A phenylalanine that runs straight into two arginines is the most distinctive feature of this target surface. It lies on a strand of a UspA domain-containing protein from Streptomyces, with acidic and greasy helix residues nearby. The binder is an antibody Fv, with a heavy chain (HC) and a light chain (LC). No one has measured binding here: the structures and the effects of every mutation are computed by a prediction model.

Target sequence: MSETIEPLIVVGVDGSNHSKEALRWGVAQAKAIGGRVHAVMSWEWNTNPFAVGHGTPDELVGAEETARQRLADTVASAVGTSPGVPVFRRVEHGSPAQVLVDASKEAELTVVGTRGYGGFKGVLLGSVSQQVVQYAACTVVVVRAGEDED

Starting binder, HC and LC: VH: QVHLVQSGAEVKEPGSSVTVSCKASGGTFRSSSISWVRQAPGQGLEWMGGIILSTGLATSAQRFQGRVTFTADESTTTVYMDLSSLRSDDTAVYYCARKPSWKEDPESGTNTNTFDSWGQGTLVTVSS VL: EIVMTQSPATLSLSSGERATLSCRASRSLDTAVAWYQQKPGQAPRLLIYDASNRATGFSARFAGSGSGTEFTLTISSLQSEDSAIYYCQQTIAALLHTFGQGTKVEIK

Predicted starting complex, target first:
């Protein structure tokens, strides 16, 4: 009898309340199906297309370390230090949408919030969530924040 | 299993340049990163710099800035280190080392920024 | 700049003894530390990652521990094949790594 592979749920995290709700949903789903979670945050050194993307090790450490700390804080805030299922923190270089689309290729579900950090009111989906819905390789779950969220 | 095969030993004169190649096989090239680490005779390991292959982002340790360049050729799965203005204290064994992709074995392919595969090393001797 | 300081420089012990190797970071690294074993004439091998996870192919005799600025590698019962130089490495970022100066383990 062959063993089955534990389902992988990828959750896009940027530290926003929307992404915390996405993470809570993803962990609850993993508990229900016996799966595991990758909480994925991207980092970018410079998004200006006219800037040279060179950096010293110290500058690049700063950007990646900030993302790693923000991801750790977000996971702890959203689901605690003992969430009851495996939750792996992944920090990846690249644009948020591309990182999540790439991660979706190995996941059963990719979970995102309706908006990210700094999203505009009146927009149903933020730009990252729109791209993930359009290009992900697996089922995408878009999690709305409730009214009790601050 | 990932294998890293480096170019052969070189003897160079002071002031010249060297290129060491590192060919990767048996893994996911695009989603990994390659670093270069050198070891002078009887000395410890010294990180020189590296490149993230998926985005081309490269950097070097401060002491090598201006002298070292890292490039990659995805079609041949090969990474290159070019070191210029060689001095006698650049005599060392030069290793390439790979940080694994999380897409590889889930139990071993975590995103931990460690070097799970190393090339065999390339001795560069700067004479005179 | 992150400095990794290892102690002792050399550890000479008898077979079967417990070896304790120390690594101190100049700043907090959380658990972003790896350990490598290097035998003469060979490339280093990954031994421990994320401070405490043992790499495939190493005996349970090897254990890593620590967080923040203080890290320890323990070999619970030294064997002759454990004679090597052990390096700690900070792994805080994908494109920045520094190594400790190494601890040589000798077995009598």
């Amino acid at each position: 009898m062959s063993e089955t592979i534990e389902p992988l749920i990828v959750v896009g995290v940027d530290g926003s309340n929307h992404s915390k709700e996405a993470l809570r949903w993803g962990v609850a789903q993993a508990k229900a199906i016996g799966g595991r979670v990758h909480a994925v945050m991207s980092w970018e050194w410079n998004t200006n297309p006219f800037a040279v993307g060179h950096g010293t090790p110290d500058e690049l450490v700063g950007a990646e370390e900030t993302a790693r700390q923000r991801l750790a804080d977000t996971v702890a805030s959203a689901v605690g230090t003992s969430p009851g299922v495996p939750v792996f923190r992944r920090v990846e270089h690249g644009s948020p949408a591309q990182v999540l689309v790439d991660a979706s290729k190995e996941a059963e579900l990719t979970v995102v919030g309706t908006r990210g950090y700094g999203g505009f009111k009146g927009v149903l989906l933020g730009s990252v969530s729109q791209q993930v819905v359009q290009y992900a390789a697996c089922t995408v779950v878009v999690v709305r924040a409730g009214e009790d969220e601050d | 299993q990932v294998h890293l095969v480096q170019s052969g030993a070189e003897v160079k004169e002071p002031g010249s340049s060297v290129t060491v190649s590192c060919k990767a096989s048996g893994g996911t090239f695009r989603s990994s990163s390659i670093s270069w680490v050198r070891q002078a005779p009887g000395q410890g390991l010294e990180w020189m710099g590296g490149i993230i292959l998926s985005t081309g982002l490269a950097t070097s340790a401060q002491r090598f800035q201006g002298r070292v360049t890292f490039t990659a050729d995805e079609s041949t799965t090969t990474v290159y280190m070019d070191l210029s203005s060689l001095r006698s204290d650049d005599t060392a064994v030069y290793y390439c080392a790979r940080k694994p992709s999380w897409k590889e074995d889930p139990e071993s392919g975590t995103n931990t920024n460690t070097f799970d595969s190393w090339g065999q090393g390339t001795l560069v001797t700067v004479s005179s | 700049e992150i400095v990794m300081t290892q102690s002792p420089a050399t550890l000479s012990l008898s077979s079967g003894e417990r070896a304790t190797l120390s690594c101190r970071a100049s700043r907090s690294l959380d658990t972003a530390v790896a350990w490598y074993q290097q035998k003469p004439g060979q490339a280093p091998r990954l031994l421990i990652y994320d401070a405490s996870n043992r790499a495939t192919g190493f005996s349970a005799r090897f254990a890593g521990s620590g967080s923040g600025t203080e890290f320890t590698l323990t070999i619970s019962s030294l064997q002759s094949e454990d004679s090597a130089i052990y390096y700690c490495q900070q792994t805080i970022a994908a494109l920045l790594h520094t190594f400790g100066q190494g601890t040589k383990v000798e077995i009598k």

Numbering is sequential along each chain. The phenylalanine is F88, followed by R89 and R90; the helix residues include L60, V61, E64, E65 and R68. Each trial is compared with the baseline, the best design so far.

### Trial 1: LC R27M

The mutation is LC R27M, in CDR-L1. Predicted affinity is lower, so the starting design remains the baseline. Arginine is long and positively charged, while methionine is uncharged. The model places neither version reliably on the target, so there are no contacts to explain the loss.

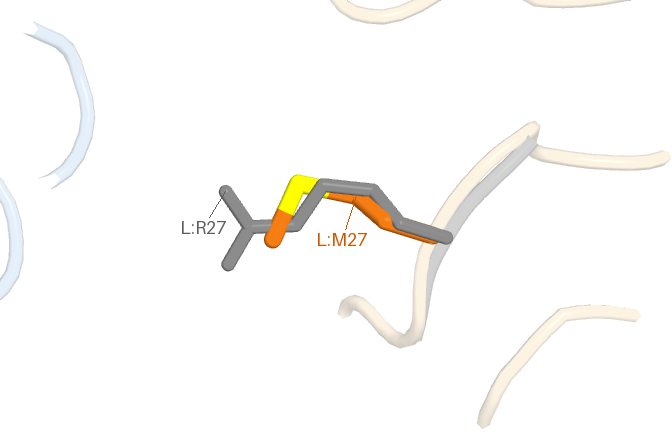
Close-up of LC R27M, old side chain gray and new one orange, with the old binder laid onto the new pose and no target residue (blue) close enough to be drawn. Here and below, any dashes link polar atoms that lie close in one sampled model; some don't hold up in repeat predictions, and the text doesn't count them.

### Trial 2: HC S101E

The mutation is HC S101E, in CDR-H3. It is predicted to improve binding, and becomes the baseline. The binder now has a usable modelled position, yet E101 itself makes no lasting contact with the target. The change swaps a small polar side chain for a negative one, but the contacts don't show why that helps.

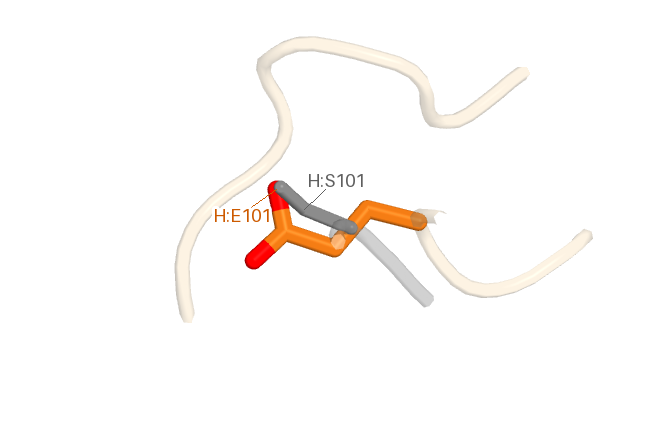
Close-up of HC S101E, with no target residue close enough to be drawn.

### Trial 3: HC G109P + LC A93S

Two mutations come together, HC G109P in CDR-H3 and LC A93S in CDR-L3. The result is a large predicted loss, and the baseline stays. In the baseline, G109 only grazes target R89, while A93 sits against target V61. With both changed, the model loses its grip on the binding position. Proline's stiffness or serine's polarity may be at fault; the pair can't be separated.

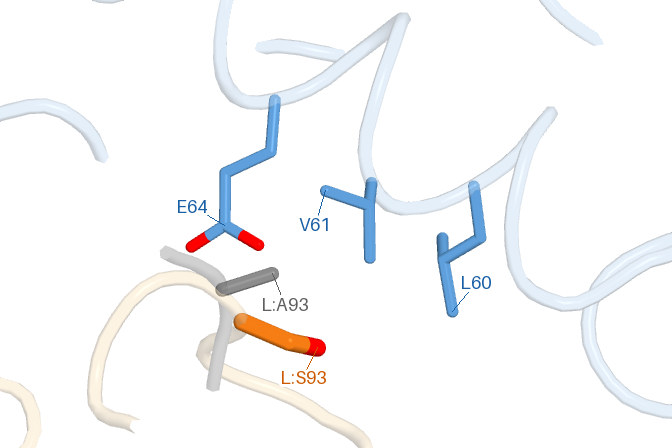
Close-up of LC A93S, with target residues L60, V61 and E64.

### Trial 4: LC A93G

The mutation is LC A93G, which removes the methyl group facing V61. Predicted affinity is essentially unchanged, and the baseline is kept. G93 has only a faint contact with target V61 and E64. Elsewhere, HC W47 now packs against target P57, HC T59 hydrogen-bonds to the backbone of target G55, and HC N113 hydrogen-bonds to target E64. These gains may offset the lost packing.

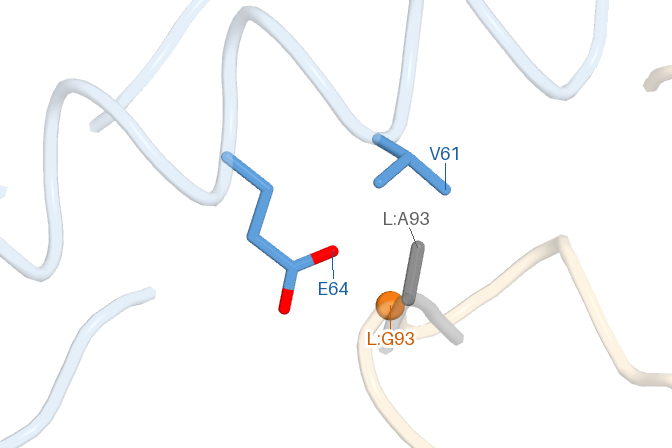
Close-up of LC A93G, with target residues V61 and E64.

### Trial 5: HC E104P

The mutation is HC E104P, in CDR-H3. Predicted affinity is far lower, and the baseline stands. E104 had been busy: a salt bridge with target R36, a hydrogen bond to target H38, and packing against both of these and F88. Proline has no charge to pair with R36, which probably contributes to the loss; the modelled complex is no longer reliable.

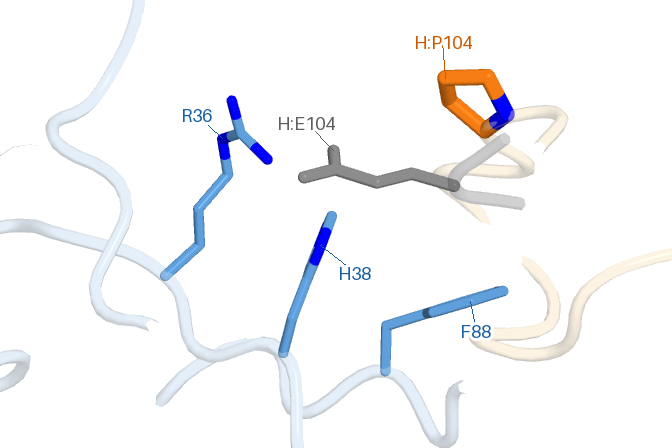
Close-up of HC E104P, with target residues R36, H38 and F88.

### Trial 6: LC A93R

The mutation is LC A93R, at the position that rests on V61. It is predicted to impair binding severely, and the baseline stays. No dependable placement survives, even though acidic E64 and E65 are in the neighborhood. The likely trouble is size: arginine is much larger than the alanine that fits against V61.

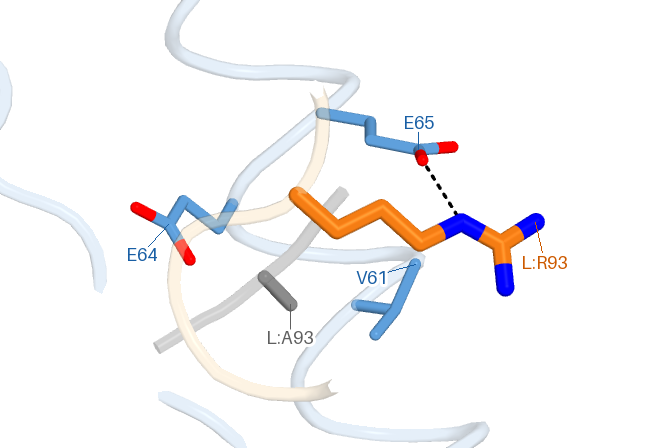
Close-up of LC A93R, with target residues V61, E64 and E65.

### Trial 7: HC G109T + LC L95S

The mutations are HC G109T in CDR-H3 and LC L95S in CDR-L3. Together they bring a large predicted loss, so neither is carried forward. G109 had a marginal contact with R89, whereas L95 packed against target L60. Serine offers little greasy surface to L60, a plausible cause, but G109T could also be responsible. The new design has no trustworthy modelled position.

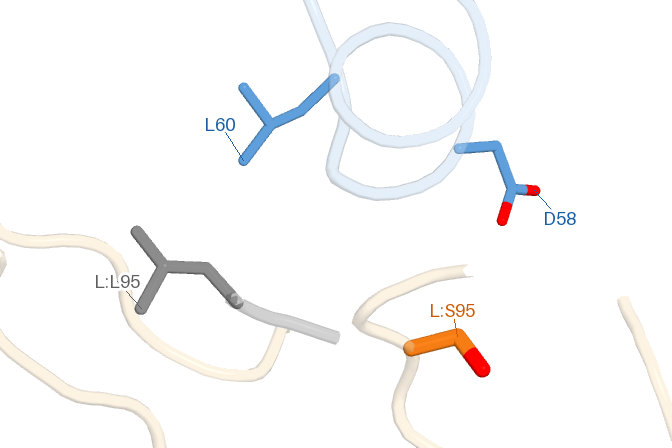
Close-up of LC L95S, laid onto the earlier design's pose, with target residues D58 and L60.

### Trial 8: HC N113R

The mutation is HC N113R, late in CDR-H3. Predicted affinity drops sharply, and the baseline remains. N113 lightly touches target E64 and R68, which carry opposite charges. Arginine could attract the first but would repel the second, and that may be part of why the model can no longer place the binder.

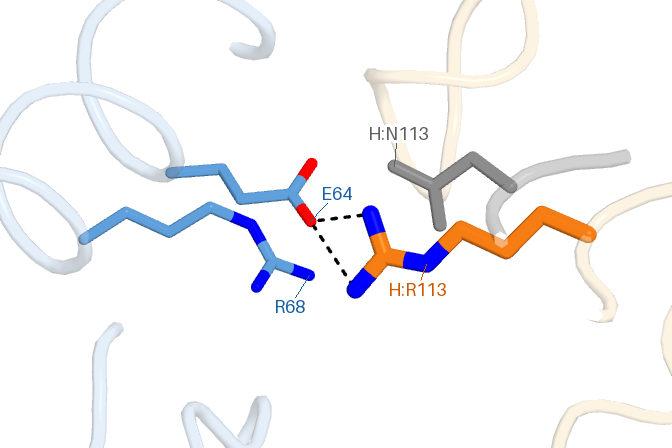
Close-up of HC N113R, with target residues E64 and R68.

### Trial 9: LC A94E

The mutation is LC A94E, in CDR-L3. Predicted affinity holds level, and the baseline is retained. The backbone of residue 94 hydrogen-bonds to target E64 before and after, but the new glutamate side chain sits near E64 with the same negative charge. HC N113 gains a hydrogen bond to E64, while HC W102 loses one to the backbone of R89. The gains and losses may roughly cancel.

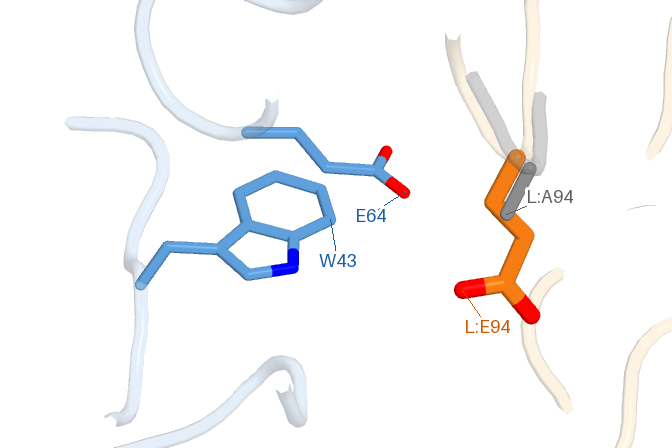
Close-up of LC A94E, with target residues W43 and E64.

### Trial 10: HC P106V

The mutation is HC P106V, in CDR-H3. It gives a predicted gain and becomes the baseline. P106 had no stable contact; V106 packs against target V75, T81, P83, V87 and R89, and its backbone hydrogen-bonds with that of V87. The binder also shifts: HC W102 leaves H38 and F88 for R68, and E101 comes near acidic E92 and E106. Valine's greasy side chain probably suits V75 and V87.

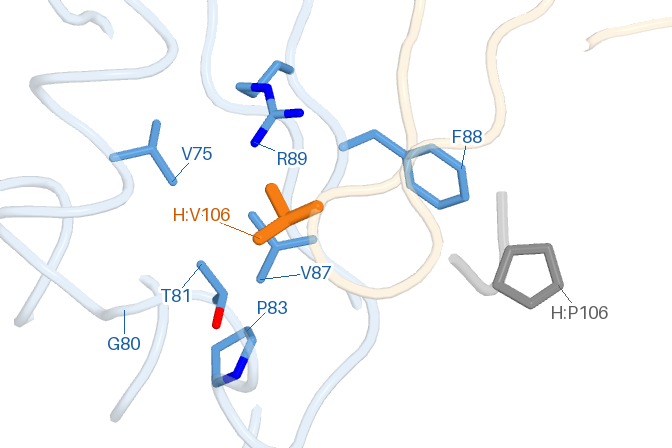
Close-up of HC P106V, with the old binder laid onto the new pose and target residues V75, G80, T81, P83, V87, F88 and R89.

### Trial 11: HC K103R

The mutation is HC K103R, in CDR-H3. Predicted affinity barely moves, and the baseline stays. Both side chains pack against target F88 and R90, though arginine also brings its charge close to that of R90. Similar length and the same positive charge probably explain the even result.

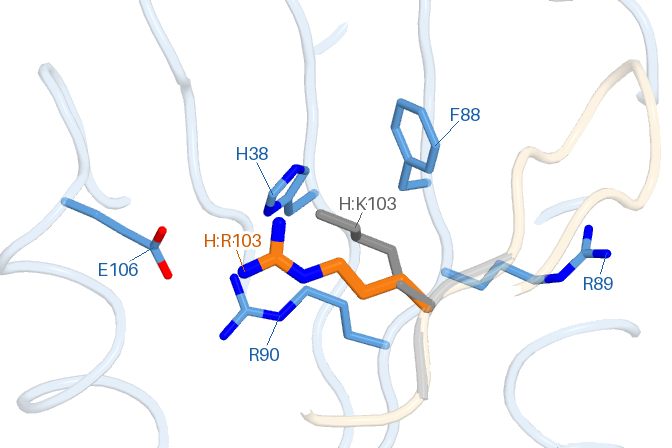
Close-up of HC K103R, with target residues H38, F88, R89, R90 and E106.

### Trial 12: HC S32A + LC A94S

The mutations are HC S32A in CDR-H1 and LC A94S in CDR-L3. Predicted affinity increases, and the pair becomes the baseline. Residue 32 has no stable target contact in either form. S94 keeps the backbone hydrogen bond to E64 and adds one from its side chain, while HC R30 loses a salt bridge with target D102. The added bond may help, but the two mutations weren't tested apart.

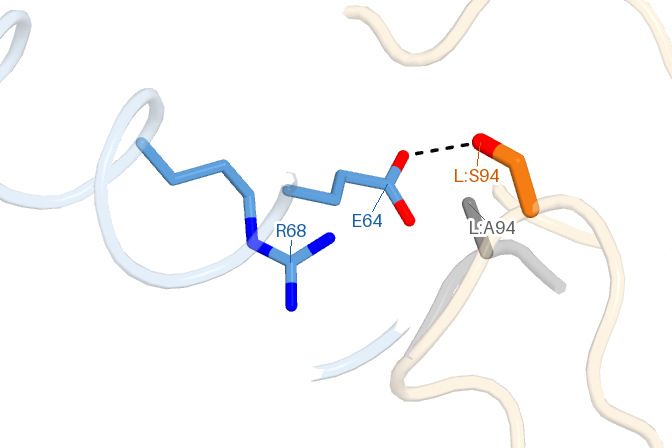
Close-up of LC A94S, with target residues E64 and R68.

### Trial 13: HC A58N

The mutation is HC A58N, in CDR-H2. Predicted affinity is about the same, so the baseline is kept. A58 makes no steady contact; N58 brushes target L60, and neighboring HC L57 now packs there too. Such small additions at the edge seem to count for little.

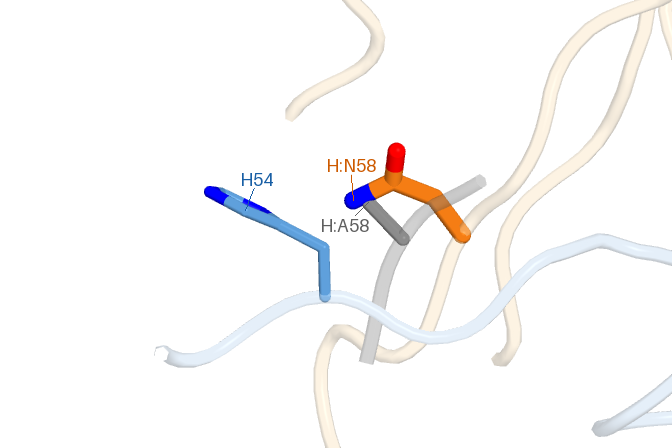
Close-up of HC A58N, with target residue H54.

### Trial 14: HC D105E + LC L95K

The mutations are HC D105E in CDR-H3 and LC L95K in CDR-L3. Predicted affinity falls steeply, and the baseline stands. D105 packed against F88 and L95 against L60; afterwards the binder has no reliable position. A charged lysine is a poor match for greasy L60, but the longer acid at 105 may share the blame.

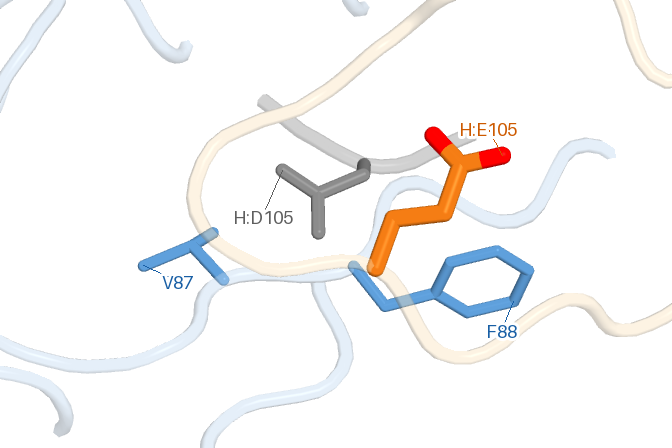
Close-up of HC D105E, with target residues V87 and F88.

### What this target wants from a binder

The best design is the baseline set in trial 12, carrying HC S101E, P106V and S32A, and LC A94S. Its predicted affinity is far higher than the starting design's, with moderate confidence in the modelled interface.

Final binder, HC and LC: VH: QVHLVQSGAEVKEPGSSVTVSCKASGGTFRSASISWVRQAPGQGLEWMGGIILSTGLATSAQRFQGRVTFTADESTTTVYMDLSSLRSDDTAVYYCARKPEWKEDVESGTNTNTFDSWGQGTLVTVSS VL: EIVMTQSPATLSLSSGERATLSCRASRSLDTAVAWYQQKPGQAPRLLIYDASNRATGFSARFAGSGSGTEFTLTISSLQSEDSAIYYCQQTIASLLHTFGQGTKVEIK

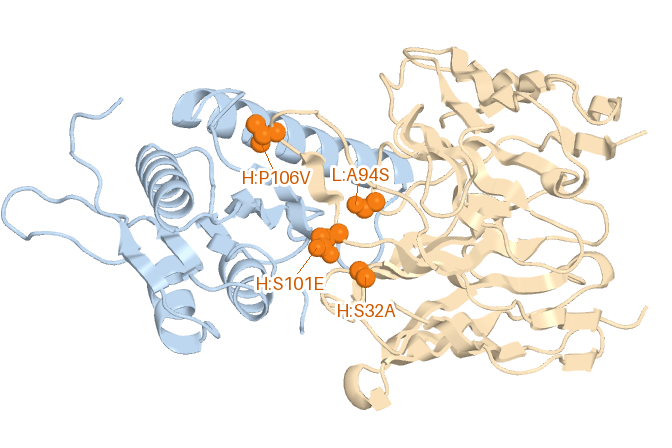
The whole final complex, target pale blue and binder pale orange, with side chains that differ from the start as orange spheres.

The predictions favor a CDR-H3 that runs along the F88 strand. Position 106 wants a greasy side chain such as valine, not proline. Position 104 wants glutamate, which pairs with R36 in the early model and R89 in the final one; proline there is costly. Position 103 accepts lysine or arginine. Glutamate is favored over serine at 101, for reasons the contacts leave open. At 113, arginine is best avoided.

On the light chain, position 93 should stay small: alanine and glycine score alike, and arginine fails. Leucine at 95 suits L60; serine and lysine both appeared in failed designs, though always beside another mutation. At 94, serine looks promising beside E64, with its benefit unseparated from S32A, while glutamate adds nothing. Arginine at 27 is favored over methionine, and in the final model it forms a salt bridge with E65.

HC G109 and D105 are best left alone for now, since their replacements failed only in company and remain untested singly.